# Side chains at the interface of a minibinder and an alkylhydroperoxidase

The target was an alkylhydroperoxidase from Bacteroidota.

Target sequence: MEKRISIHNLEPKAYKALIGLEEYLSNTDISLTLKQLIKIRSSQINNCAFCINMHTKEALANGETQRRIFLLSAWREALDFYTDQEKVVIEMTEEITLIHQHGLRSETYQKALKVFNENQIAQIIMAIITINTWNRIAVSTHKPIVD

Starting minibinder, 68 residues: RTLYEELAEEFVDFYHLVNSDDPNYISNVPEMKFALRVYLQQEHGLFLTNEQIDEIGEFVQERLKELQ

Predicted structure:
């Protein structure tokens, strides 16, 4: 895989802005479990190996199970492994990541309103956007998996 | 130099560059450690313990003071 640029070296102020988004997210009401599911699912859809490796390690260190991670890409066939909030978050993650297909569908948004308040929905949307930003940076710059 | 010292120097250069126009940025240690954690994670894929971040952050803090 060809070696590519480092954004933090060439455009440090852009990287500082991204750290600002992470700071915002650290203060949201969204649980660590929900944030990790968002990060892993978006990273799977965007085919970001660097991101999948990093976020699955983090999730396992924080109490997530291997079974739930392995099933996540097929979650619609494993509904009993996820809560109602988790299922809505995963669905939002898929639709917002694949924004070009149908956007965030009205049915998904209405399900979100049943299990989250409006501030939490905004926080979930921003969390999904933020991980997608990191996915696109890592894929576009060919970030290698580091052990 | 150890791997962590090399990564810490990289972060010092970045952090100083983006914050050097604020004369008080070095005093906000919690903000620096948060940025360090995000930097190591997103740039290098490293998920470090709080103790590891604290240790590296002390090195970063000393180096930032030397750049002033």
């Amino acid at each position: 895989m060809e070696k590519r640029i480092s954004i933090h070296n060439l455009e440090p102020k852009a990287y500082k802005a991204l750290i600002g988004l992470e700071e915002y997210l650290s203060n949201t009401d969204i649980s660590l479990t929900l944030k990790q599911l968002i990060k892993i699912r978006s990273s799977q859809i965007n085919n970001c190996a660097f991101c999948i490796n990093m976020h699955t390690k983090e999730a396992l260190a924080n109490g997530e199970t291997q079974r739930r991670i392995f099933l996540l890409s097929a979650w619609r066939e494993a509904l009993d492994f996820y809560t109602d909030q988790e299922k809505v978050v995963i669905e939002m993650t898929e639709e917002i990541t694949l924004i070009h297909q149908h956007g965030l569908r009205s049915e998904t948004y209405q399900k979100a309103l049943k299990v989250f308040n409006e501030n939490q929905i905004a926080q979930i949307i921003m969390a999904i956007i933020t991980i997608n930003t990191w996915n696109r940076i890592a894929v576009s710059t060919h970030k290698p998996i580091v052990d | 130099r150890t791997l962590y010292e090399e990564l810490a120097e990289e972060f010092v250069d970045f952090y100083h560059l983006v914050n050097s126009d604020d004369p008080n940025y070095i005093s906000n240690v919690p903000e620096m450690k948060f940025a360090l954690r995000v930097y190591l994670q997103q740039e290098h894929g490293l998920f470090l313990t709080n103790e590891q971040i604290d240790e590296i952050g002390e090195f970063v803090q000393e180096r930032l003071k030397e750049l002033q």

All structures were computer models, and all effects on binding were predicted from them rather than measured.

## The end of helix 2 and its surroundings

Round 1 tried Q42R, predicted to be probably indistinguishable from the starting design. Gln42, on the binder's helix 2, rested against target Trp134. Arginine kept that contact, reached target Met54, hydrogen-bonded to His55 and formed a salt bridge with Glu22. However, its positive charge sat near target Lys39, and binder Ala35 lost contact with target Ile19. These costs may have offset the gains, and the substitution was not kept.

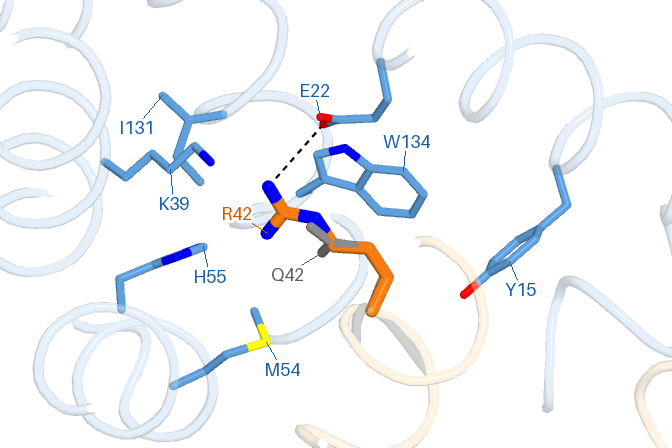
Q42R, with the old side chain gray, the new one orange and target residues blue, including Glu22, Lys39, His55 and Trp134. These views use one predicted model apiece and draw its polar contacts as dashes; some don't hold up in repeat predictions, and the text doesn't count them.

In round 2, the predicted verdict on L17D/Q42R was that binding held steady. Arg42 repeated its contacts, while aspartate on helix 1 only grazed target Pro12, against which Leu17 had rested. That hydrophobic contact seemed dispensable in this combination, and the starting design stayed in place.

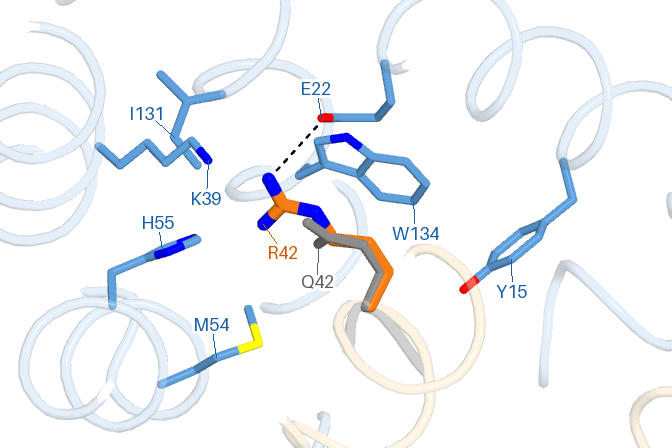
Q42R among target Glu22, Lys39, Met54, His55 and Trp134.

For round 3, the model estimated that D54E/G57A did not change binding. Both positions lay on binder helix 3, without lasting target contact before or after. Binder Glu43 lost its hydrogen bond to target Ser6 at no apparent cost. Neither substitution was kept.

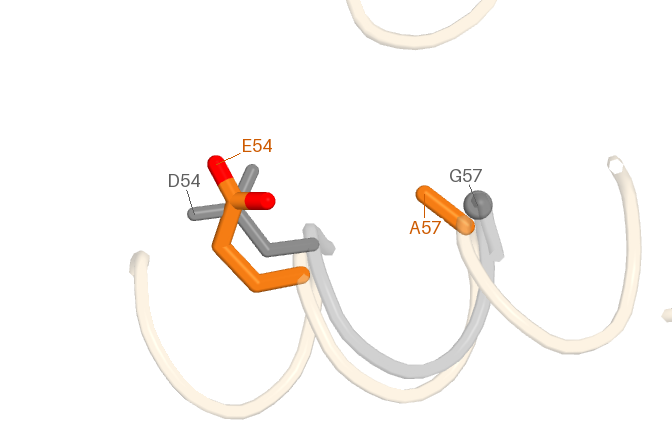
D54E/G57A, with no target residue near enough to draw.

Round 4 modeled E43D/G45S, which appeared to impair binding and was dropped. Binder Glu43 had hydrogen-bonded to target Ser6, His8 and Tyr15 and formed a salt bridge with Lys143. Aspartate, one methylene shorter, held His8 and Lys143 but lost Ser6 and Tyr15. In the following binder loop, Ser45 and Phe47 settled against target Met54, and Phe47 left target Ala61. Reduced reach at position 43 was a plausible cause, although the loop substitution could have contributed.

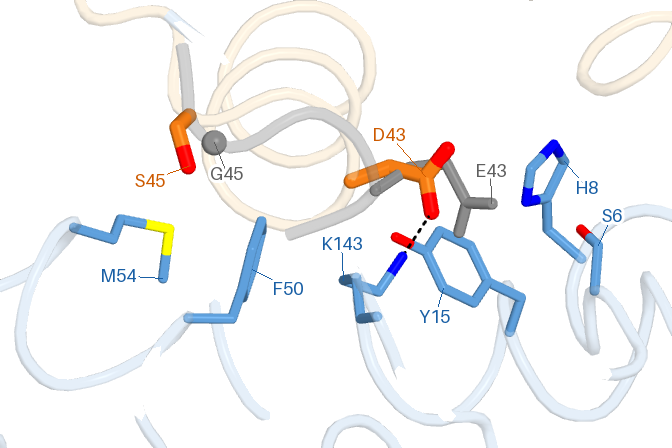
E43D/G45S with target Ser6, His8, Tyr15, Met54 and Lys143.

## The face formed by helices 1 and 2

The prediction for F14L/F34Y in round 5 amounted to a large setback. Phe14 on binder helix 1 had covered target Pro12, Tyr15, Lys16 and Ile19, while Phe34 on helix 2 lay across target Glu22, Glu23 and Ser26. The variant could not be placed reliably on the target, so there were no new contacts to explain the result or divide the blame. It was discarded.

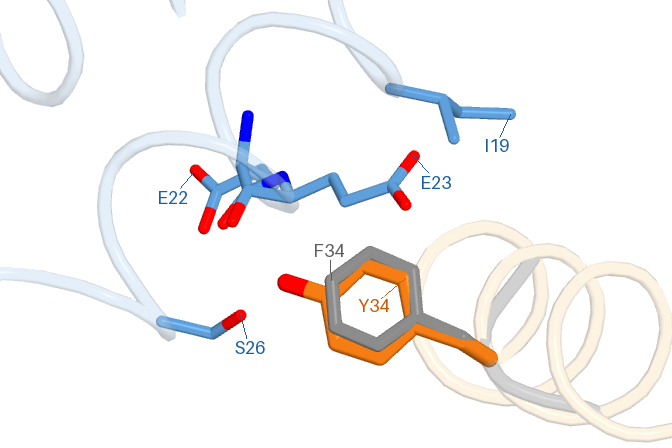
F34Y beside target Ile19, Glu22, Glu23 and Ser26.

Round 6 flagged L17V/Q42R as probably no different in predicted binding from the best design so far, still the starting sequence. Valine, smaller but also hydrophobic, preserved the contact with target Pro12. Arg42 again paired with target Glu22 close to Lys39, and binder Glu43 lost its bond to target Ser6. The pair was not kept.

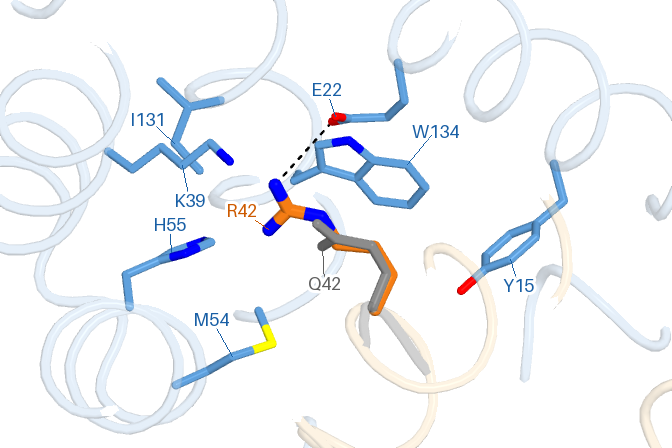
Q42R near target Tyr15, Glu22, Lys39 and Trp134.

In round 7, the verdict on E10D/Q42K was steady predicted binding. Glu10 on binder helix 1 had hydrogen-bonded to target His8, which the shorter aspartate hardly reached. Lys42 retained target Trp134 and added a salt bridge to Glu22, while binder Ala35 and Glu43 lost their links to target Ile19 and Ser6, respectively. A positive charge at position 42 again brought no evident advantage, and nothing was carried forward.

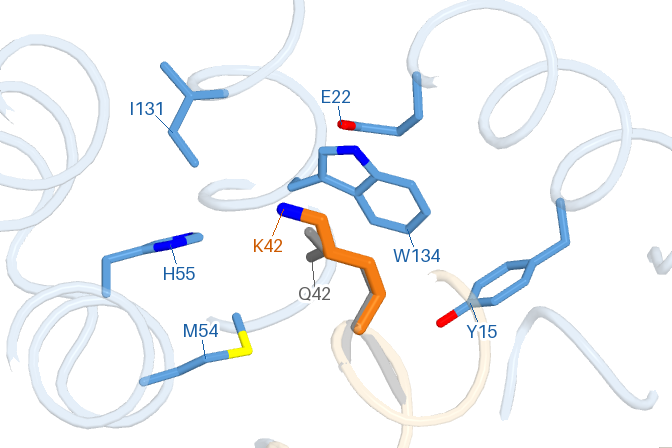
Q42K with target Glu22, Met54, His55 and Trp134.

For round 8, the model estimated that E6I/E31K boosted binding, making this the best design so far. Glu31 on binder helix 2 had placed a negative charge near target Glu23. Lysine made only marginal contact there, suggesting relief of repulsion more than a new bond. Binder position 6, on helix 1, had no lasting target contact as either residue, though an indirect contribution from isoleucine could not be excluded.

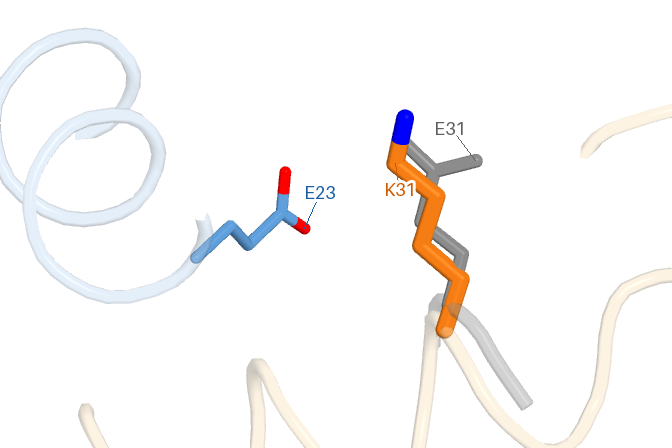
E31K opposite target Glu23.

Round 9 modeled Y39T, which appeared to enhance binding and was carried forward. In the best design so far, Tyr39 on helix 2 leaned on target His8. Threonine touched both His8 and Tyr15. Binder Phe14 also gained contact with His8, while binder Glu43 lost its hydrogen bond to it. The gain belonged to this single substitution, perhaps because removing a bulky ring let neighboring side chains fit the target more closely.

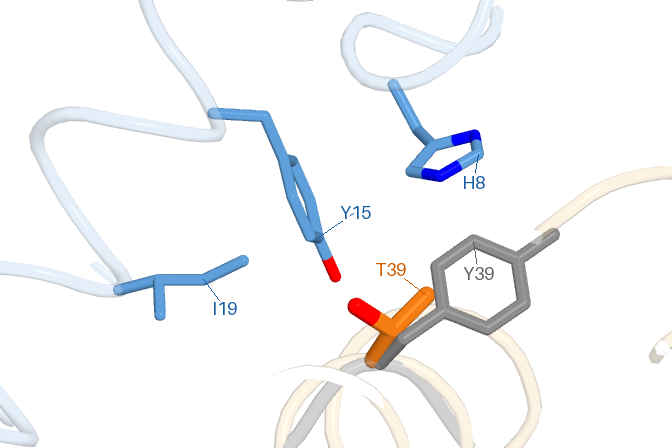
Y39T with target His8, Tyr15 and Ile19.

## The loop after helix 2

The prediction for V12A/F47V in round 10 was an improvement, and both substitutions joined the best design so far. In the binder loop, Phe47 had contacted target Glu58 and Ala61, whereas valine nestled against Met54, Lys57 and Glu58. A compact hydrophobic group may have better suited the methionine and the carbon stems of the charged residues. Binder position 12, on helix 1, made no lasting target contact either way, but its effect was not tested separately.

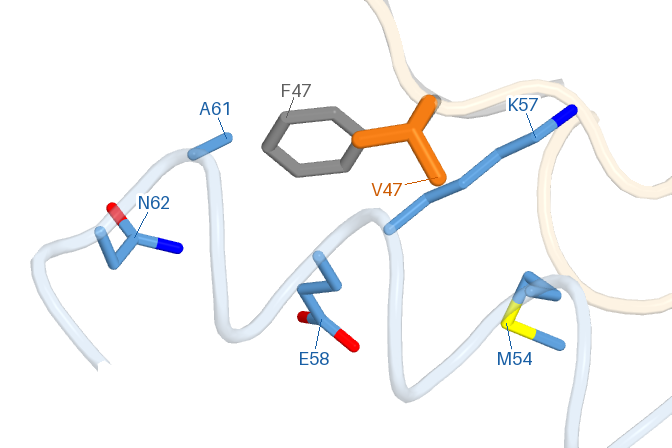
F47V with target Met54, Lys57, Glu58 and Ala61.

## Along helix 2

Round 11 flagged E10N/F34Y as probably far looser in predicted binding than the best design so far. Tyr34 kept the contacts with target Glu22, Glu23 and Ser26 and added a hydrogen bond to the Glu22 backbone. Binder position 10 traded a faint contact with target His8 for one with Asn9. Meanwhile, binder Phe14 lost target Pro12, Tyr15 and Ile19, a loss that may have outweighed the new bond. The pair was rejected. F34Y had now featured in two large setbacks, although never alone.

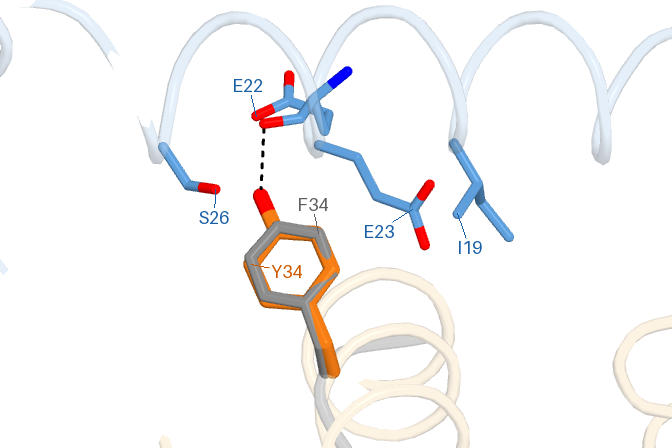
F34Y with target Ile19, Glu22, Glu23 and Ser26.

In round 12, the computed verdict on K31R was unchanged binding, so lysine stayed. Arginine lay against target Glu23 and formed the salt bridge that lysine had not, but binder Asn19 lost its hydrogen bond to target Lys16. Salt bridges often yield little because both partners must shed water, and removing the like charge may already have supplied the available benefit.

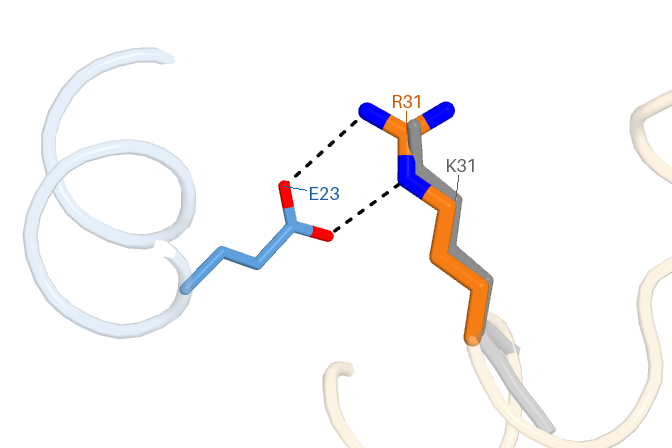
K31R beside target Glu23.

For round 13, the model estimated that H44L did not alter binding, and it was not kept. At the end of helix 2, both histidine and leucine only brushed target Phe50 and Val146, so the added hydrophobicity probably had little to act on. Nearby, binder Glu43 rearranged its contacts with target Tyr15 and lost Ser6, and binder Val47 left target Met54.

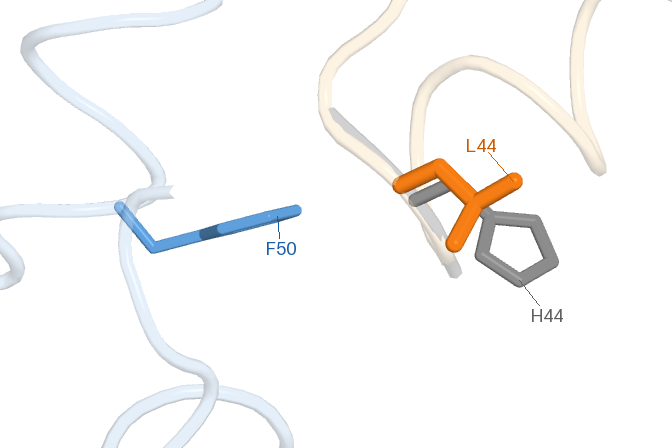
H44L near target Phe50.

Round 14 modeled E10P/E43M, which appeared to impair binding severely and was discarded. No dependable bound arrangement emerged, so new contacts could not explain the result. Methionine could not have reproduced the salt bridge from binder Glu43 to target Lys143. Binder Glu10 had scarcely touched target His8, but proline lacks a backbone amide hydrogen and may have distorted helix 1.

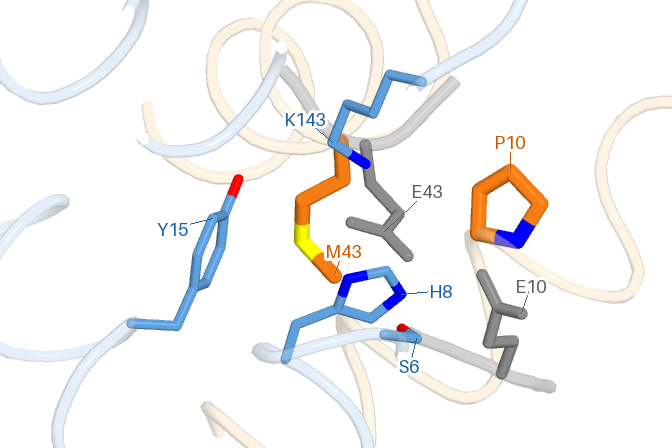
E10P/E43M with target Ser6, His8, Tyr15 and Lys143.

The prediction for F34H/E43W in round 15 was a setback, and the pair was dropped. His34 kept the same target partners as phenylalanine. Trp43 lay against target His8 and Tyr15 and retained a backbone hydrogen bond with Lys143, but lost the salt bridge and the bonds to Ser6 and Tyr15. Binder Gln42 gained a backbone bond with Lys143, while binder Phe14, Ala35 and Thr39 lost target His8, Ile19 and Tyr15, respectively. Lost charge and added bulk at position 43 were plausible causes, as was the more polar ring at 34.

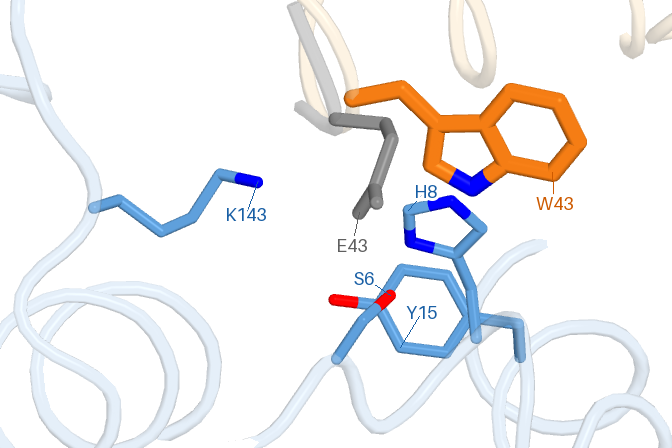
E43W among target Ser6, His8, Tyr15 and Lys143.

## Nonpolar contacts across the interface

Round 16 flagged A35S/Q41M, both on helix 2, as probably indistinguishable in the model from the best design so far. Ala35 had sat against target Ile19, whereas the more polar serine only skimmed Ile19 and Glu23. Met41 kept glutamine's contact with target Met54 and added Glu58. A small loss and gain may have balanced, or neither mattered much. The pair was not kept.

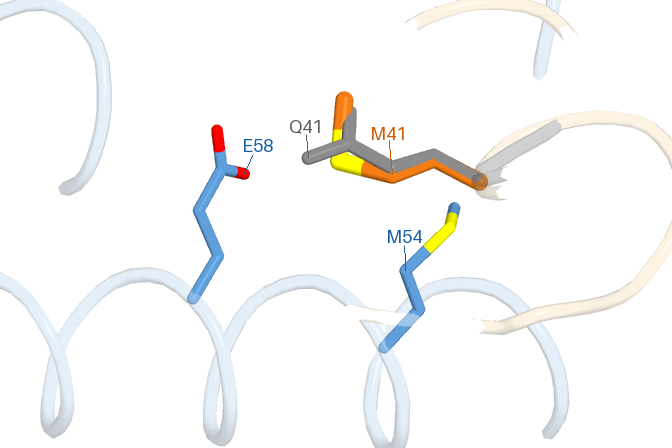
Q41M with target Met54 and Glu58.

In round 17, the predicted verdict on F14V/Q41M was steady binding, and neither substitution was adopted. Valine retained target His8 and Pro12 but lost Tyr15 and Ile19. Binder Leu17 also left Pro12, while Thr39 gained His8 and Met41 again reached target Glu58. A large ring at position 14 was thus not essential in this combination, a reason for caution in blaming F14L for round 5.

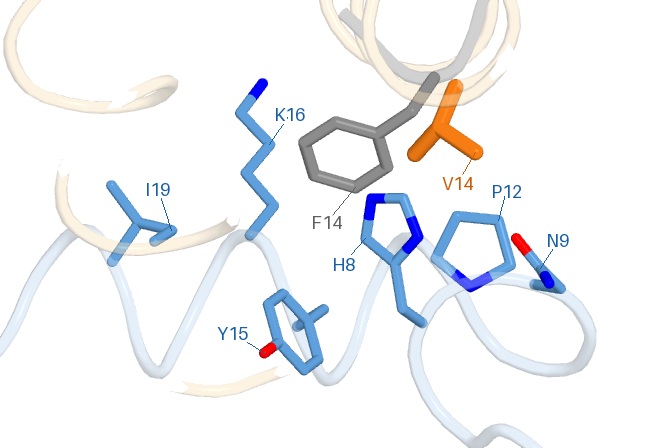
F14V with target His8, Pro12, Tyr15 and Ile19.

For round 18, the model estimated that F34D/V47M diminished binding, and the pair was rejected. Asp34 held none of phenylalanine's contacts, plausibly because it was short and repelled by target Glu22 and Glu23. Binder Ala35 lost target Ile19 as well. In the loop, Met47 kept target Lys57 and Glu58 but lost Met54, so either substitution could have contributed.

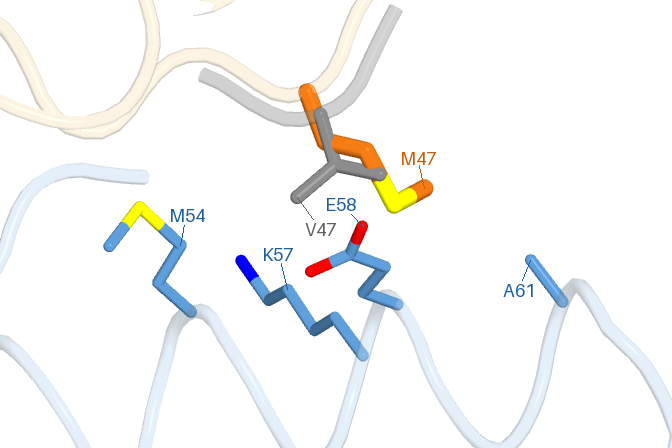
V47M with target Met54, Lys57, Glu58 and Ala61.

Round 19 modeled V18W/Q42Y, which appeared to weaken binding and was not kept. On helix 1, Trp18 retained valine's contacts with target Lys16 but exchanged Pro12 for Ile19. Tyr42 kept target Trp134 and added Met54, His55 and a backbone hydrogen bond with Tyr15. Alongside gains elsewhere, binder Asn19 lost its bond to target Lys16, and Thr39 left target Tyr15. The larger rings may have strained the fit, but the contacts gave no clear explanation.

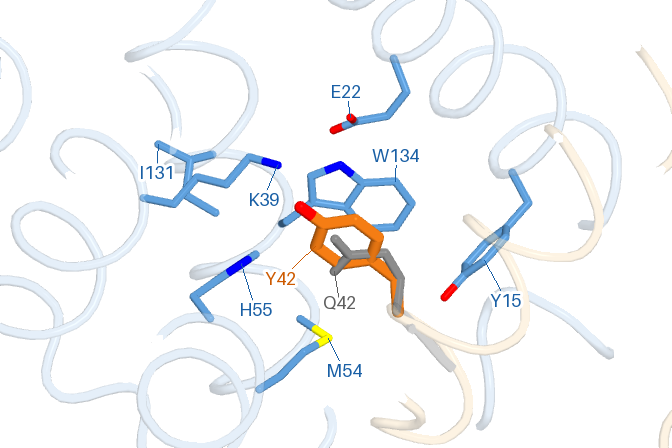
Q42Y with target Tyr15, Met54, His55 and Trp134.

## The interface as a whole

The best design overall came from round 10 and carried E6I/V12A/E31K/Y39T/F47V. It was predicted to bind far better than the start, with a confidently modeled interface.

Final sequence: RTLYEILAEEFADFYHLVNSDDPNYISNVPKMKFALRVTLQQEHGLVLTNEQIDEIGEFVQERLKELQ

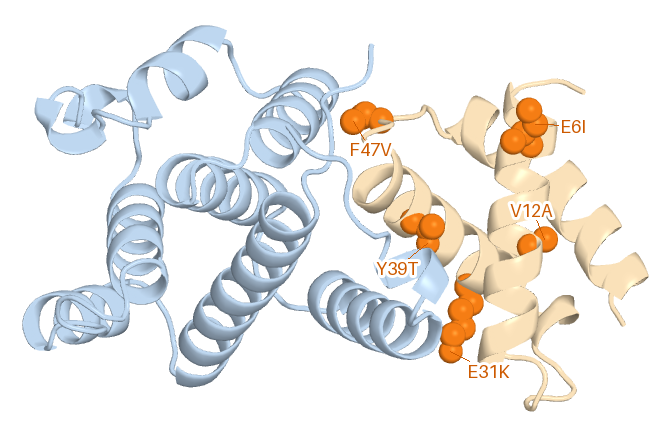
The final complex, with the target pale blue, the binder pale orange and side chains that differ from the start as orange spheres.

The predictions favored a hydrophobic face on binder helix 1, with Phe14, Leu17 and Val18 gathered around target Pro12, although smaller side chains at 14 and 17 were tolerated in some combinations. On helix 2, they favored phenylalanine at 34, across target Glu22, Glu23 and Ser26, and glutamate at 43, with the length and charge to engage target Tyr15 and Lys143. Every variant that replaced either fared worse, though each carried a second substitution.

The preferred binder also had a small threonine at 39 beside target Tyr15. On the evidence of paired substitutions, it was suited by a compact valine at 47 and a positive residue at 31, facing target Glu23. Glutamine sufficed at 42, where added salt bridges brought no predicted gain. The predictions argued against acidic side chains near target Glu22 and Glu23 and, less directly, against proline within helix 1 or large rings at 18 and 42 together.